Biochemist: How does a binder cover a surface where oily side chains, which tend to shun water, lie among charged ones that are costly to strip of it? That is the problem at this site on a eukaryotic lactoylglutathione lyase.

The target sequence is: MAEPTGLSNEEANACCVEPDPSTKDFIFQQTMYRIKDPKVSLDFYTRVLGMRLLKKLDFPTMKFSLFFMGFEAAEDIPKDEKERTAWCFSRKATLELTHNWGTESDPNFTPYHNGNSDPRGYGHIGIMVPDVDKACNRFEEQGVKFVKKPNDGKMKGIAFIQDPDGYWIEIFNNQVMQELL

The starting minibinder, of 92 residues, is: VDLEKLYSRNSFELSLFFDEEEAKKFIEKIGELLDSGNKKAFAKYLVKALKEVSSSEDGEIEFARALIKAIESFGFDADKYWKAFLEELKKQ

The predicted pose of the binder on its target:
Amino acid sequence: MAEPTGLSNEEANACCVEPDPSTKDFIFQQTMYRIKDPKVSLDFYTRVLGMRLLKKLDFPTMKFSLFFMGFEAAEDIPKDEKERTAWCFSRKATLELTHNWGTESDPNFTPYHNGNSDPRGYGHIGIMVPDVDKACNRFEEQGVKFVKKPNDGKMKGIAFIQDPDGYWIEIFNNQVMQELL
Amino acid sequence: VDLEKLYSRNSFELSLFFDEEEAKKFIEKIGELLDSGNKKAFAKYLVKALKEVSSSEDGEIEFARALIKAIESFGFDADKYWKAFLEELKKQ
Repeated sequence: MAEPTGLSNEEANACCVEPDPSTKDFIFQQTMYRIKDPKVSLDFYTRVLGMRLLKKLDFPTMKFSLFFMGFEAAEDIPKDEKERTAWCFSRKATLELTHNWGTESDPNFTPYHNGNSDPRGYGHIGIMVPDVDKACNRFEEQGVKFVKKPNDGKMKGIAFIQDPDGYWIEIFNNQVMQELL
Repeated sequence: VDLEKLYSRNSFELSLFFDEEEAKKFIEKIGELLDSGNKKAFAKYLVKALKEVSSSEDGEIEFARALIKAIESFGFDADKYWKAFLEELKKQ
């Protein structure tokens, strides 16, 4: 059987078309995760990763809540709730935490699948940090679970941690990636 | 077992811990142990190999989960291999 190969750089570039002008103001606004317990997740994303809660939305008829997390300055968050909603949905790279009410206390709860074992799916999000070792030393002191510590294995300087639901988060630095790749 | 497919199903996870030569040797040994049917020997090797490259038990568990879940598509009983892995990990 012939060995599979990847695209060359030329082939990959040839698959890419010039973006239509109508898409010039599109943004990658969110990634969504389902979470078991928002008290645990909000603590992790704020205390450990330094995100802020940008907007909380409740849907009591359907019994779920959304928590938008991101790296925004507190003074930039509008105080008016209508303005805050519009502002939140225009922020790049937010994390939408979805809580179906009751999962936190359900004795029959099946943990959400993180996609990193069969059946494979979405893998992880990435958080760029200025100093991977410093960040990860602090994460260790805080009891964070690691998939890979920065100095484990051959790929030095990159770490993977888990959030409270076991979702993977890549911790990296852009200049270190330049040297590794 | 098909070593090329076993490697490719786990190539991202292998790249976190092993270089290409190490990953090939690891997959060859895993394949040999799977073909033998010796779940205890499989588990002992897997725990030893992971502890040589990882200092996080949670990471060893995540890697082993990915590897062991994948063996079902090759006709092996993933649950029995997983149980053997967890038993061996506890001895450490």

Structural biologist: Bear in mind that every structure and verdict here comes from computation, with no affinity measured.

Biochemist: The binder's Ser56, in a loop, hydrogen-bonds to the backbone of target Phe146 and rests against Lys149. Does S56T gain or lose affinity compared with the starting design?

Structural biologist: Neither; predicted affinity is conserved, so the starting design remains the running best. Threonine keeps both contacts and adds packing against target Phe146, while binder Ala66 gains a backbone hydrogen bond to target Arg120. The shared hydroxyl probably explains the tolerance.

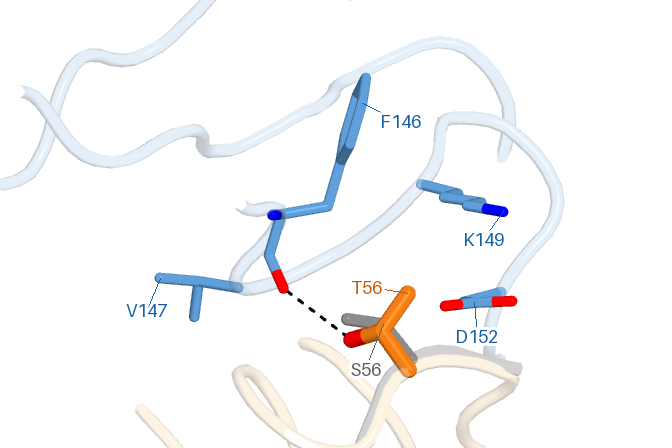
S56T, with the old side chain in gray, the new one in orange, and target Phe146, Val147, Lys149 and Asp152 in blue. Dashes in these pictures mark polar contacts in a single prediction; the text counts only contacts that most of the models share.

Biochemist: Binder Phe17 lies against target Lys148 and Asp152 and shares a backbone hydrogen bond with Lys154. Binder Val53 shares one with target Gly153. Is complex formation favoured or disfavoured by F17K/V53R?

Structural biologist: Strongly disfavoured in the prediction, with no reliable placement of the binder. Added positive charges may be repelled by the target's lysines, but neither substitution can be blamed separately.

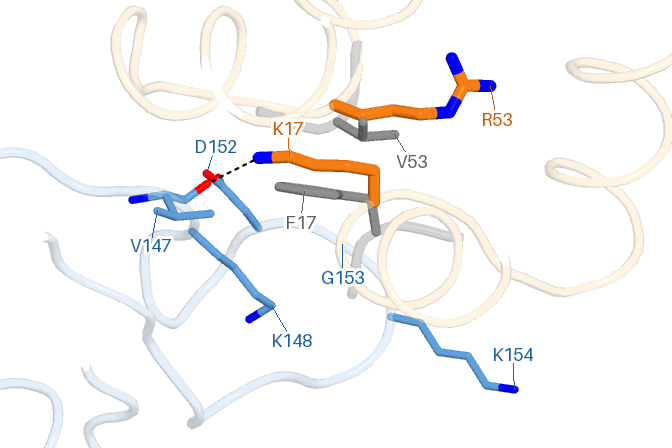
F17K/V53R beside target Lys148, Asp152, Gly153 and Lys154.

Biochemist: Asp58, in the binder's fourth helix, sits against target Lys145. How would you characterise the effect of D58L?

Structural biologist: Very unfavourable: predicted binding suffers badly, and no dependable arrangement emerges. A carboxylate may suit the neighbouring lysine better than a hydrocarbon does.

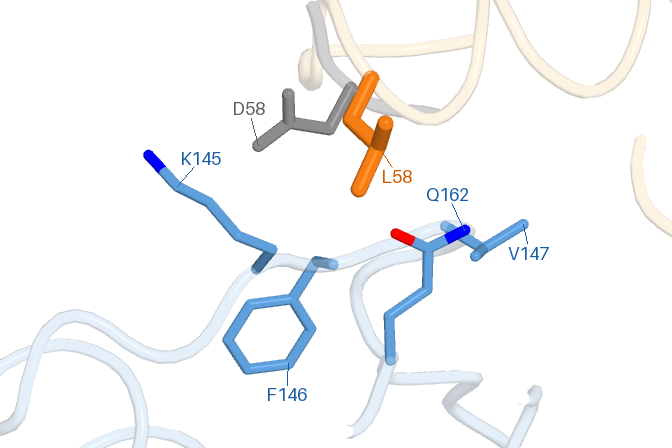
D58L beside target Lys145, Phe146, Val147 and Gln162.

Biochemist: Glu4, in the binder's first helix, lies near the like charge of target Glu3. Is E4K worse at binding than the running best?

Structural biologist: No, it is predicted to be equivalent, and is not kept. Lysine forms a salt bridge with target Glu3, but water may screen that pairing enough to leave little benefit.

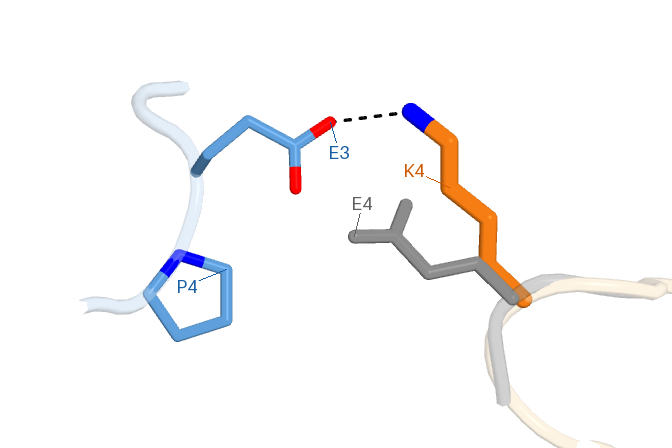
E4K beside target Glu3 and Pro4.

Biochemist: Binder Gly59, in the fourth helix, hydrogen-bonds backbone to backbone with target Phe146. Does G59Y gain or lose affinity?

Structural biologist: It loses a great deal of predicted affinity, and the binder cannot be placed with confidence. Glycine probably lets the helix approach the target strand too closely for a ring to fit.

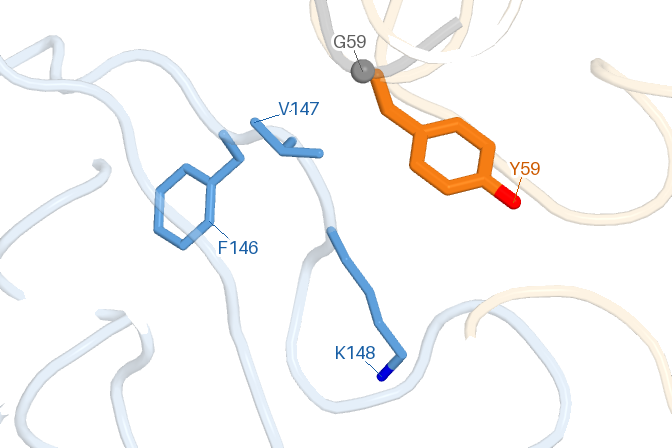
G59Y beside target Phe146, Val147 and Lys148.

Biochemist: Back to binder Asp58, against target Lys145. Does D58H favour or disfavour the complex?

Structural biologist: The modelled complex is strongly disfavoured. Histidine still touches target Lys145 and adds packing and a hydrogen bond with Gln162, but binder Glu62 loses both its hydrogen bond and its packing with target Trp168. That disturbance may contribute, although the lost negative charge is what this design shares with D58L.

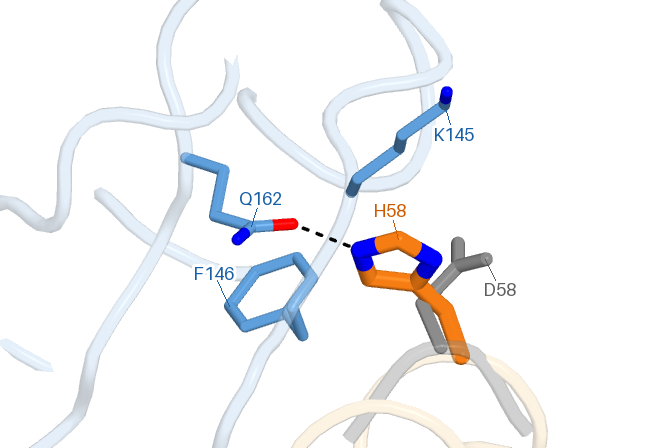
D58H beside target Lys145, Phe146 and Gln162.

Biochemist: Binder Glu13, in the first helix, makes a salt bridge with target Arg120, and binder Gly59 has its backbone bond to target Phe146. What is the effect of E13P/G59A?

Structural biologist: Unfavourable: predicted binding suffers. Alanine keeps the backbone bond and touches target Val147, while proline makes no lasting contact. Hydrogen bonds from binder Asn10 to target Arg120 and from binder Ser56 to target Phe146 also disappear. The lost salt bridge, helix distortion by proline and crowding by alanine are all plausible causes.

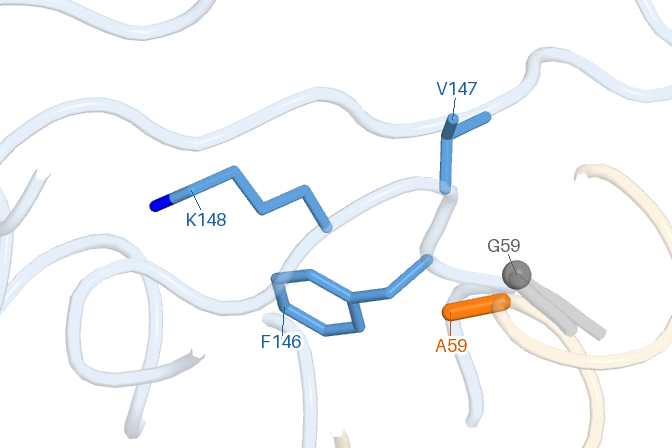
G59A beside target Phe146, Val147 and Lys148.

Biochemist: E4D shortens the binder's acidic side chain near target Glu3. Is it worse than the running best?

Structural biologist: No, computed binding is equivalent, and the running best stands. Aspartate has no steady contact with the target, suggesting that this position contributes little.

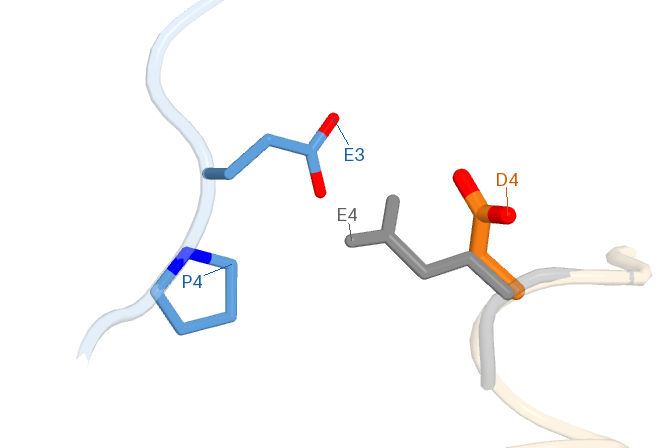
E4D beside target Glu3 and Pro4.

Biochemist: Binder Arg9, in the first helix, has a salt bridge with target Asp118 and a backbone hydrogen bond to Arg120. Is complex formation favoured or disfavoured by R9E?

Structural biologist: Neither; predicted formation is essentially unaffected, so we still have the starting design. Glutamate keeps the backbone bond but faces the like charge of target Asp118, and binder Glu62 stops packing against target Gln162. The salt bridge appears dispensable.

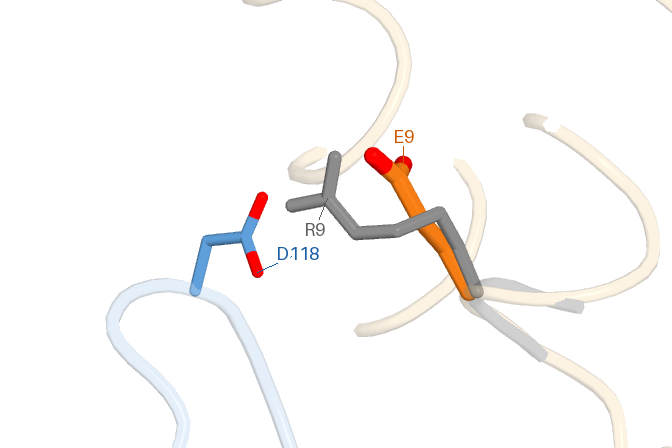
R9E beside target Asp118.

Biochemist: Arg65 and Lys69, in the binder's fourth helix, both lean on target Ser117. How does R65K/K69S affect binding?

Structural biologist: Favourably: predicted binding improves, and this becomes the running best. Binder Lys65 only grazes target Ser117, while binder Ser69 fits against target Asp118 and hydrogen-bonds to its backbone. Binder Ala66 gains a backbone bond to target Arg120. Shorter side chains may let the helix settle against this loop, though the credit belongs to the pair.

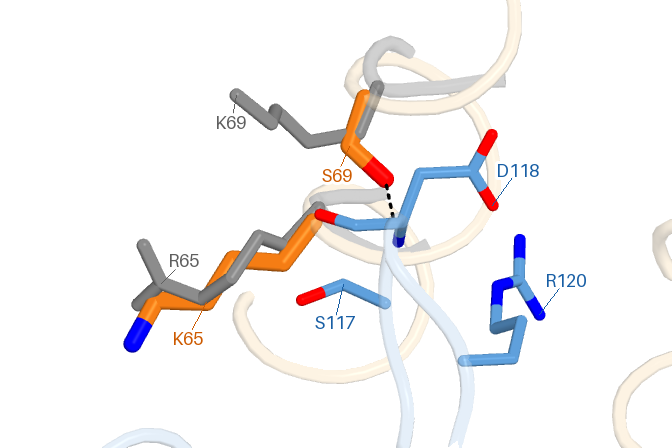
R65K/K69S beside target Ser117, Asp118 and Arg120.

Biochemist: In that design, binder Glu62 hydrogen-bonds to target Asn114, Gln162 and Trp168, and packs against the last two and Val147. A helical turn away, binder Ala66 has its bond to target Arg120. Does E62Y/A66V gain or lose affinity?

Structural biologist: Predicted affinity falls sharply. Tyrosine retains only target Gln162 as a partner. Valine keeps the backbone bond and reaches target Trp168, and binder Arg9 comes near the like charge of target Arg120. Losing the glutamate's network is a likely cause, but valine may share the blame.

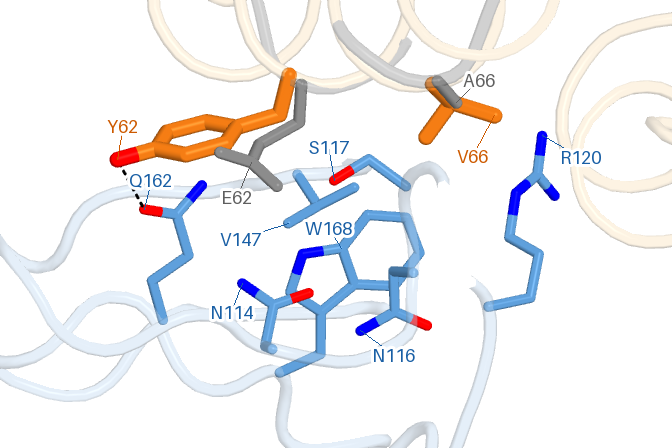
E62Y/A66V beside target Asn114, Arg120, Val147, Gln162 and Trp168.

Biochemist: Leu16, in the binder's first helix, rests on target Phe160. Is L16G worse than the running best?

Structural biologist: Yes, it is predicted to bind worse. Glycine only brushes target Lys148 and the loop from Asp152 to Met155, and binder Arg9 again nears target Arg120. The substitution probably removes useful nonpolar cover from the ring and may loosen the helix.

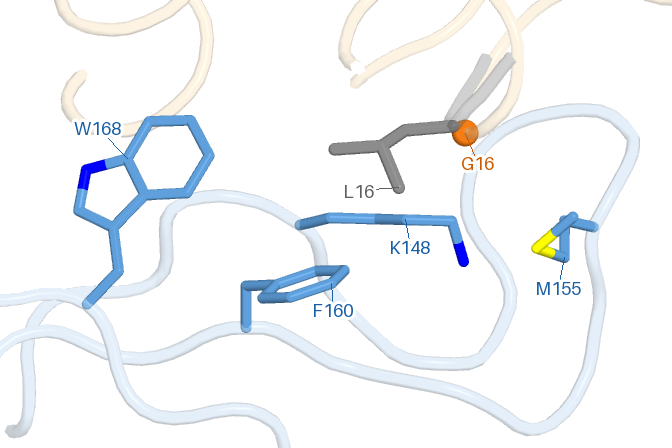
L16G beside target Lys148, Met155, Phe160 and Trp168.

Biochemist: L16E/A70L changes that same leucine along with binder Ala70, in the fourth helix, which lightly touches target Asp118 and Arg120. Is the complex favoured or disfavoured?

Structural biologist: Strongly disfavoured by prediction, with no trustworthy structure to inspect. Burying a charge against target Phe160 could be costly, as could extra bulk at binder position 70; the two effects are not separated.

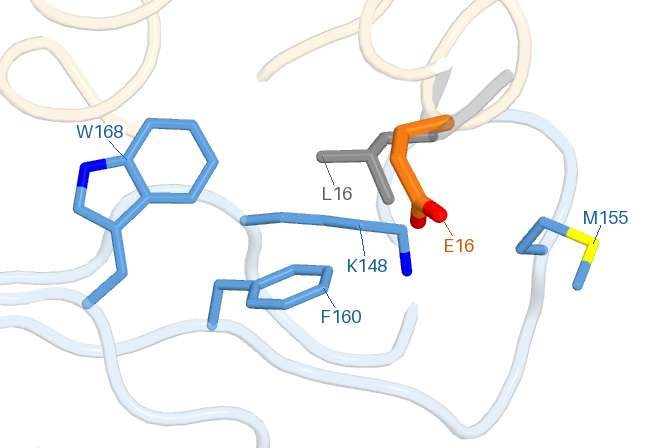
L16E beside target Lys148, Met155, Phe160 and Trp168.

Biochemist: What is the effect of E62L alone, replacing the binder glutamate bonded to target Asn114, Gln162 and Trp168?

Structural biologist: Very unfavourable: modelled binding suffers greatly. Leucine still packs against target Val147 and Gln162, but the hydrogen bonds and the Trp168 contact are gone. Nonpolar bulk apparently cannot replace a carboxylate that accepts bonds from amide and indole groups.

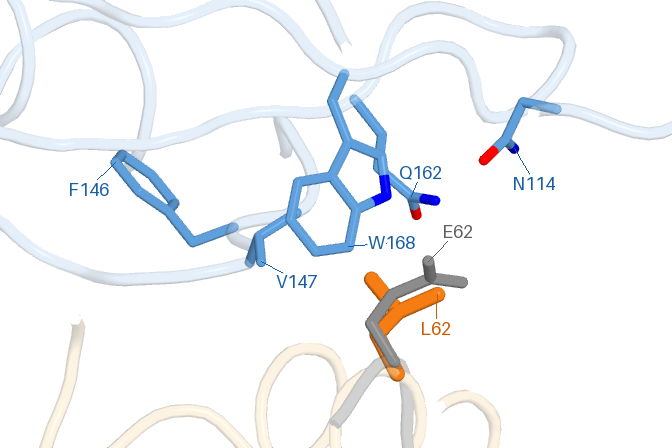
E62L beside target Asn114, Val147, Gln162 and Trp168.

Biochemist: Binder Glu13 pairs with target Arg120, and binder Phe17 contacts target Lys148, Asp152 and Lys154. Is E13P/F17I worse than the running best?

Structural biologist: Yes, it is expected to bind worse. Proline scarcely reaches target Arg120, to which binder Arg9 and Asn10 lose their hydrogen bonds, and isoleucine only skims target Gly153 and Lys154. Both proline designs lose the bond from binder Asn10, hinting at a disturbed helix, but neither isolates proline's cost.

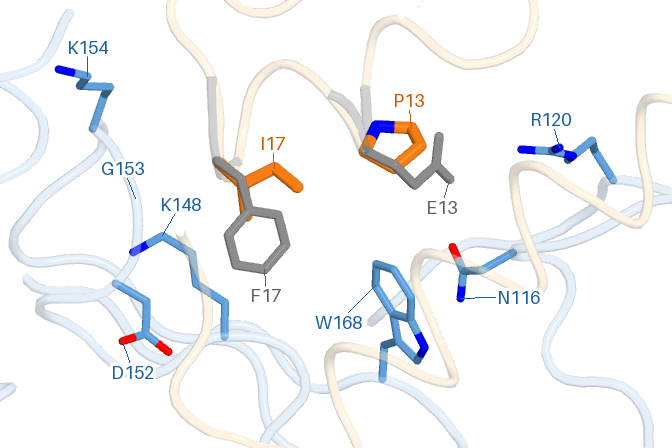
E13P/F17I beside target Arg120, Lys148, Asp152, Gly153 and Lys154.

Biochemist: Does G59L, where the binder's backbone bonds to target Phe146, gain or lose affinity?

Structural biologist: It loses heavily in predicted affinity. Leucine holds no steady target contact, and the backbone bond is gone. Together with the tyrosine and alanine designs, this suggests little room for a side chain.

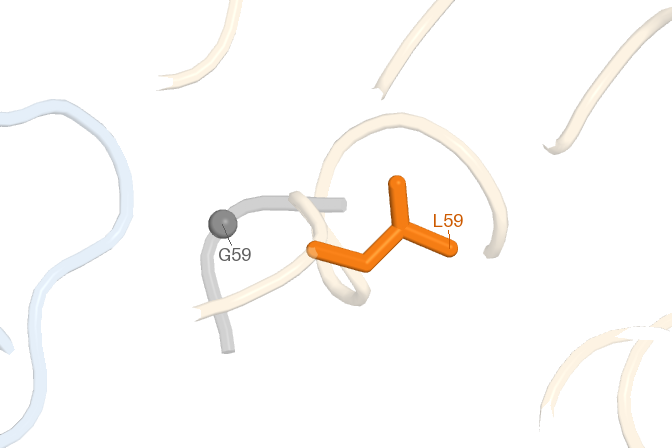
G59L, with the old binder laid onto the new pose and no target residue close enough to draw.

Biochemist: Binder Lys65 only grazes target Ser117. Is complex formation favoured or disfavoured by K65E?

Structural biologist: Neither; the prediction is about the same, so lysine stays. Glutamate touches the serine just as lightly, which probably explains why reversing the charge matters so little.

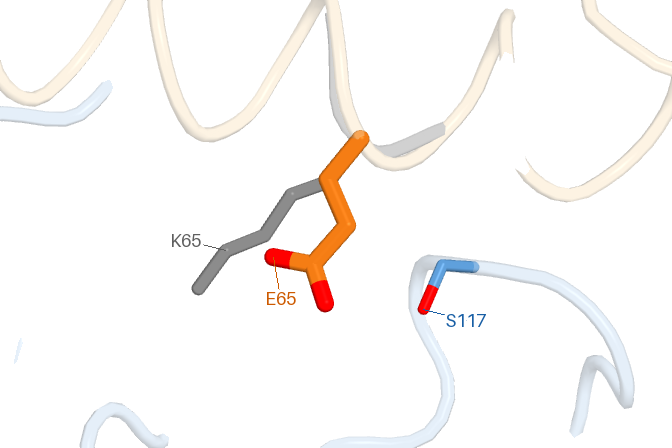
K65E beside target Ser117.

Biochemist: Binder Ala70 is in faint contact with target Asp118 and Arg120. How would you characterise A70S?

Structural biologist: Favourable: predicted binding improves, making this the running best. Serine touches the same residues just as faintly, so the contacts do not explain the gain. A small hydroxyl may simply suit these charged surroundings.

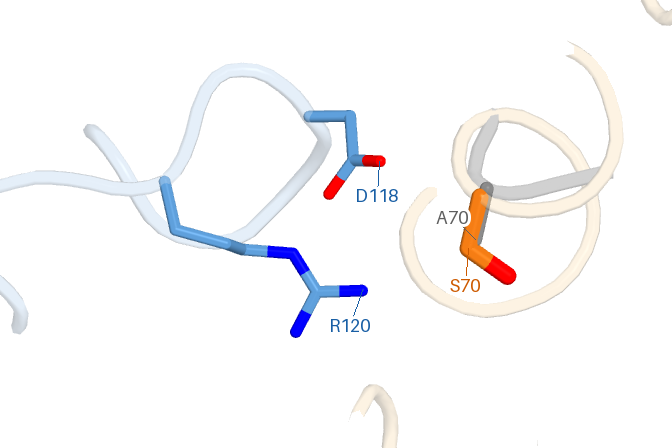
A70S beside target Asp118 and Arg120.

Biochemist: Which design is best overall?

Structural biologist: The one carrying R65K/K69S/A70S. It is predicted to bind far better than the starting design, and its interface is modelled with confidence.

Its sequence is: VDLEKLYSRNSFELSLFFDEEEAKKFIEKIGELLDSGNKKAFAKYLVKALKEVSSSEDGEIEFAKALISSIESFGFDADKYWKAFLEELKKQ

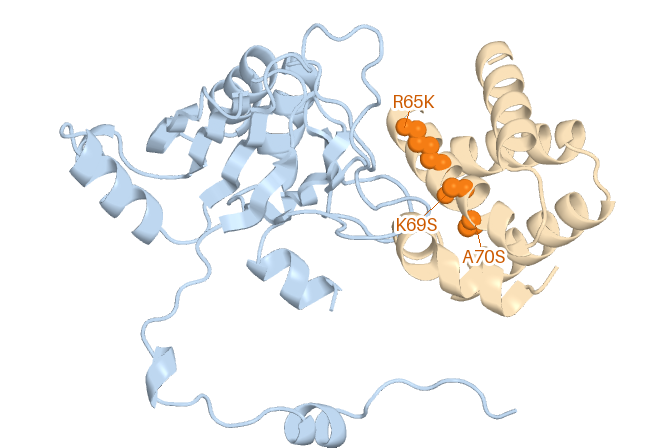
The whole final complex, with the target pale blue, the binder pale orange and the side chains changed by R65K/K69S/A70S as orange spheres.

Biochemist: So what does this target want from a binder?

Structural biologist: Against the target's strands, the predictions favour binder Asp58 beside target Lys145, glycine at binder position 59 for a close backbone approach to target Phe146, and the carboxylate of binder Glu62 among target Asn114, Gln162 and Trp168. They also favour nonpolar Leu16 on the binder covering target Phe160. Single substitutions support each of these.

Paired substitutions give less direct support for keeping binder Glu13 opposite target Arg120, and the binder's aromatic Phe17 and nonpolar Val53 by the target loop around Gly153. Small polar serines are favoured at binder positions 69 and 70, near target Asp118, though the gain with Ser69 comes only alongside Lys65.

Binder positions 4, 9 and 65 tolerate charge reversal, and 56 accepts threonine. The predictions argue against bulk at 59, replacing the acids at 58 or 62, and stripping away the side chain at 16. More tentatively, they discourage proline in the first helix, a charge at 16, and positive charges facing the target's lysines.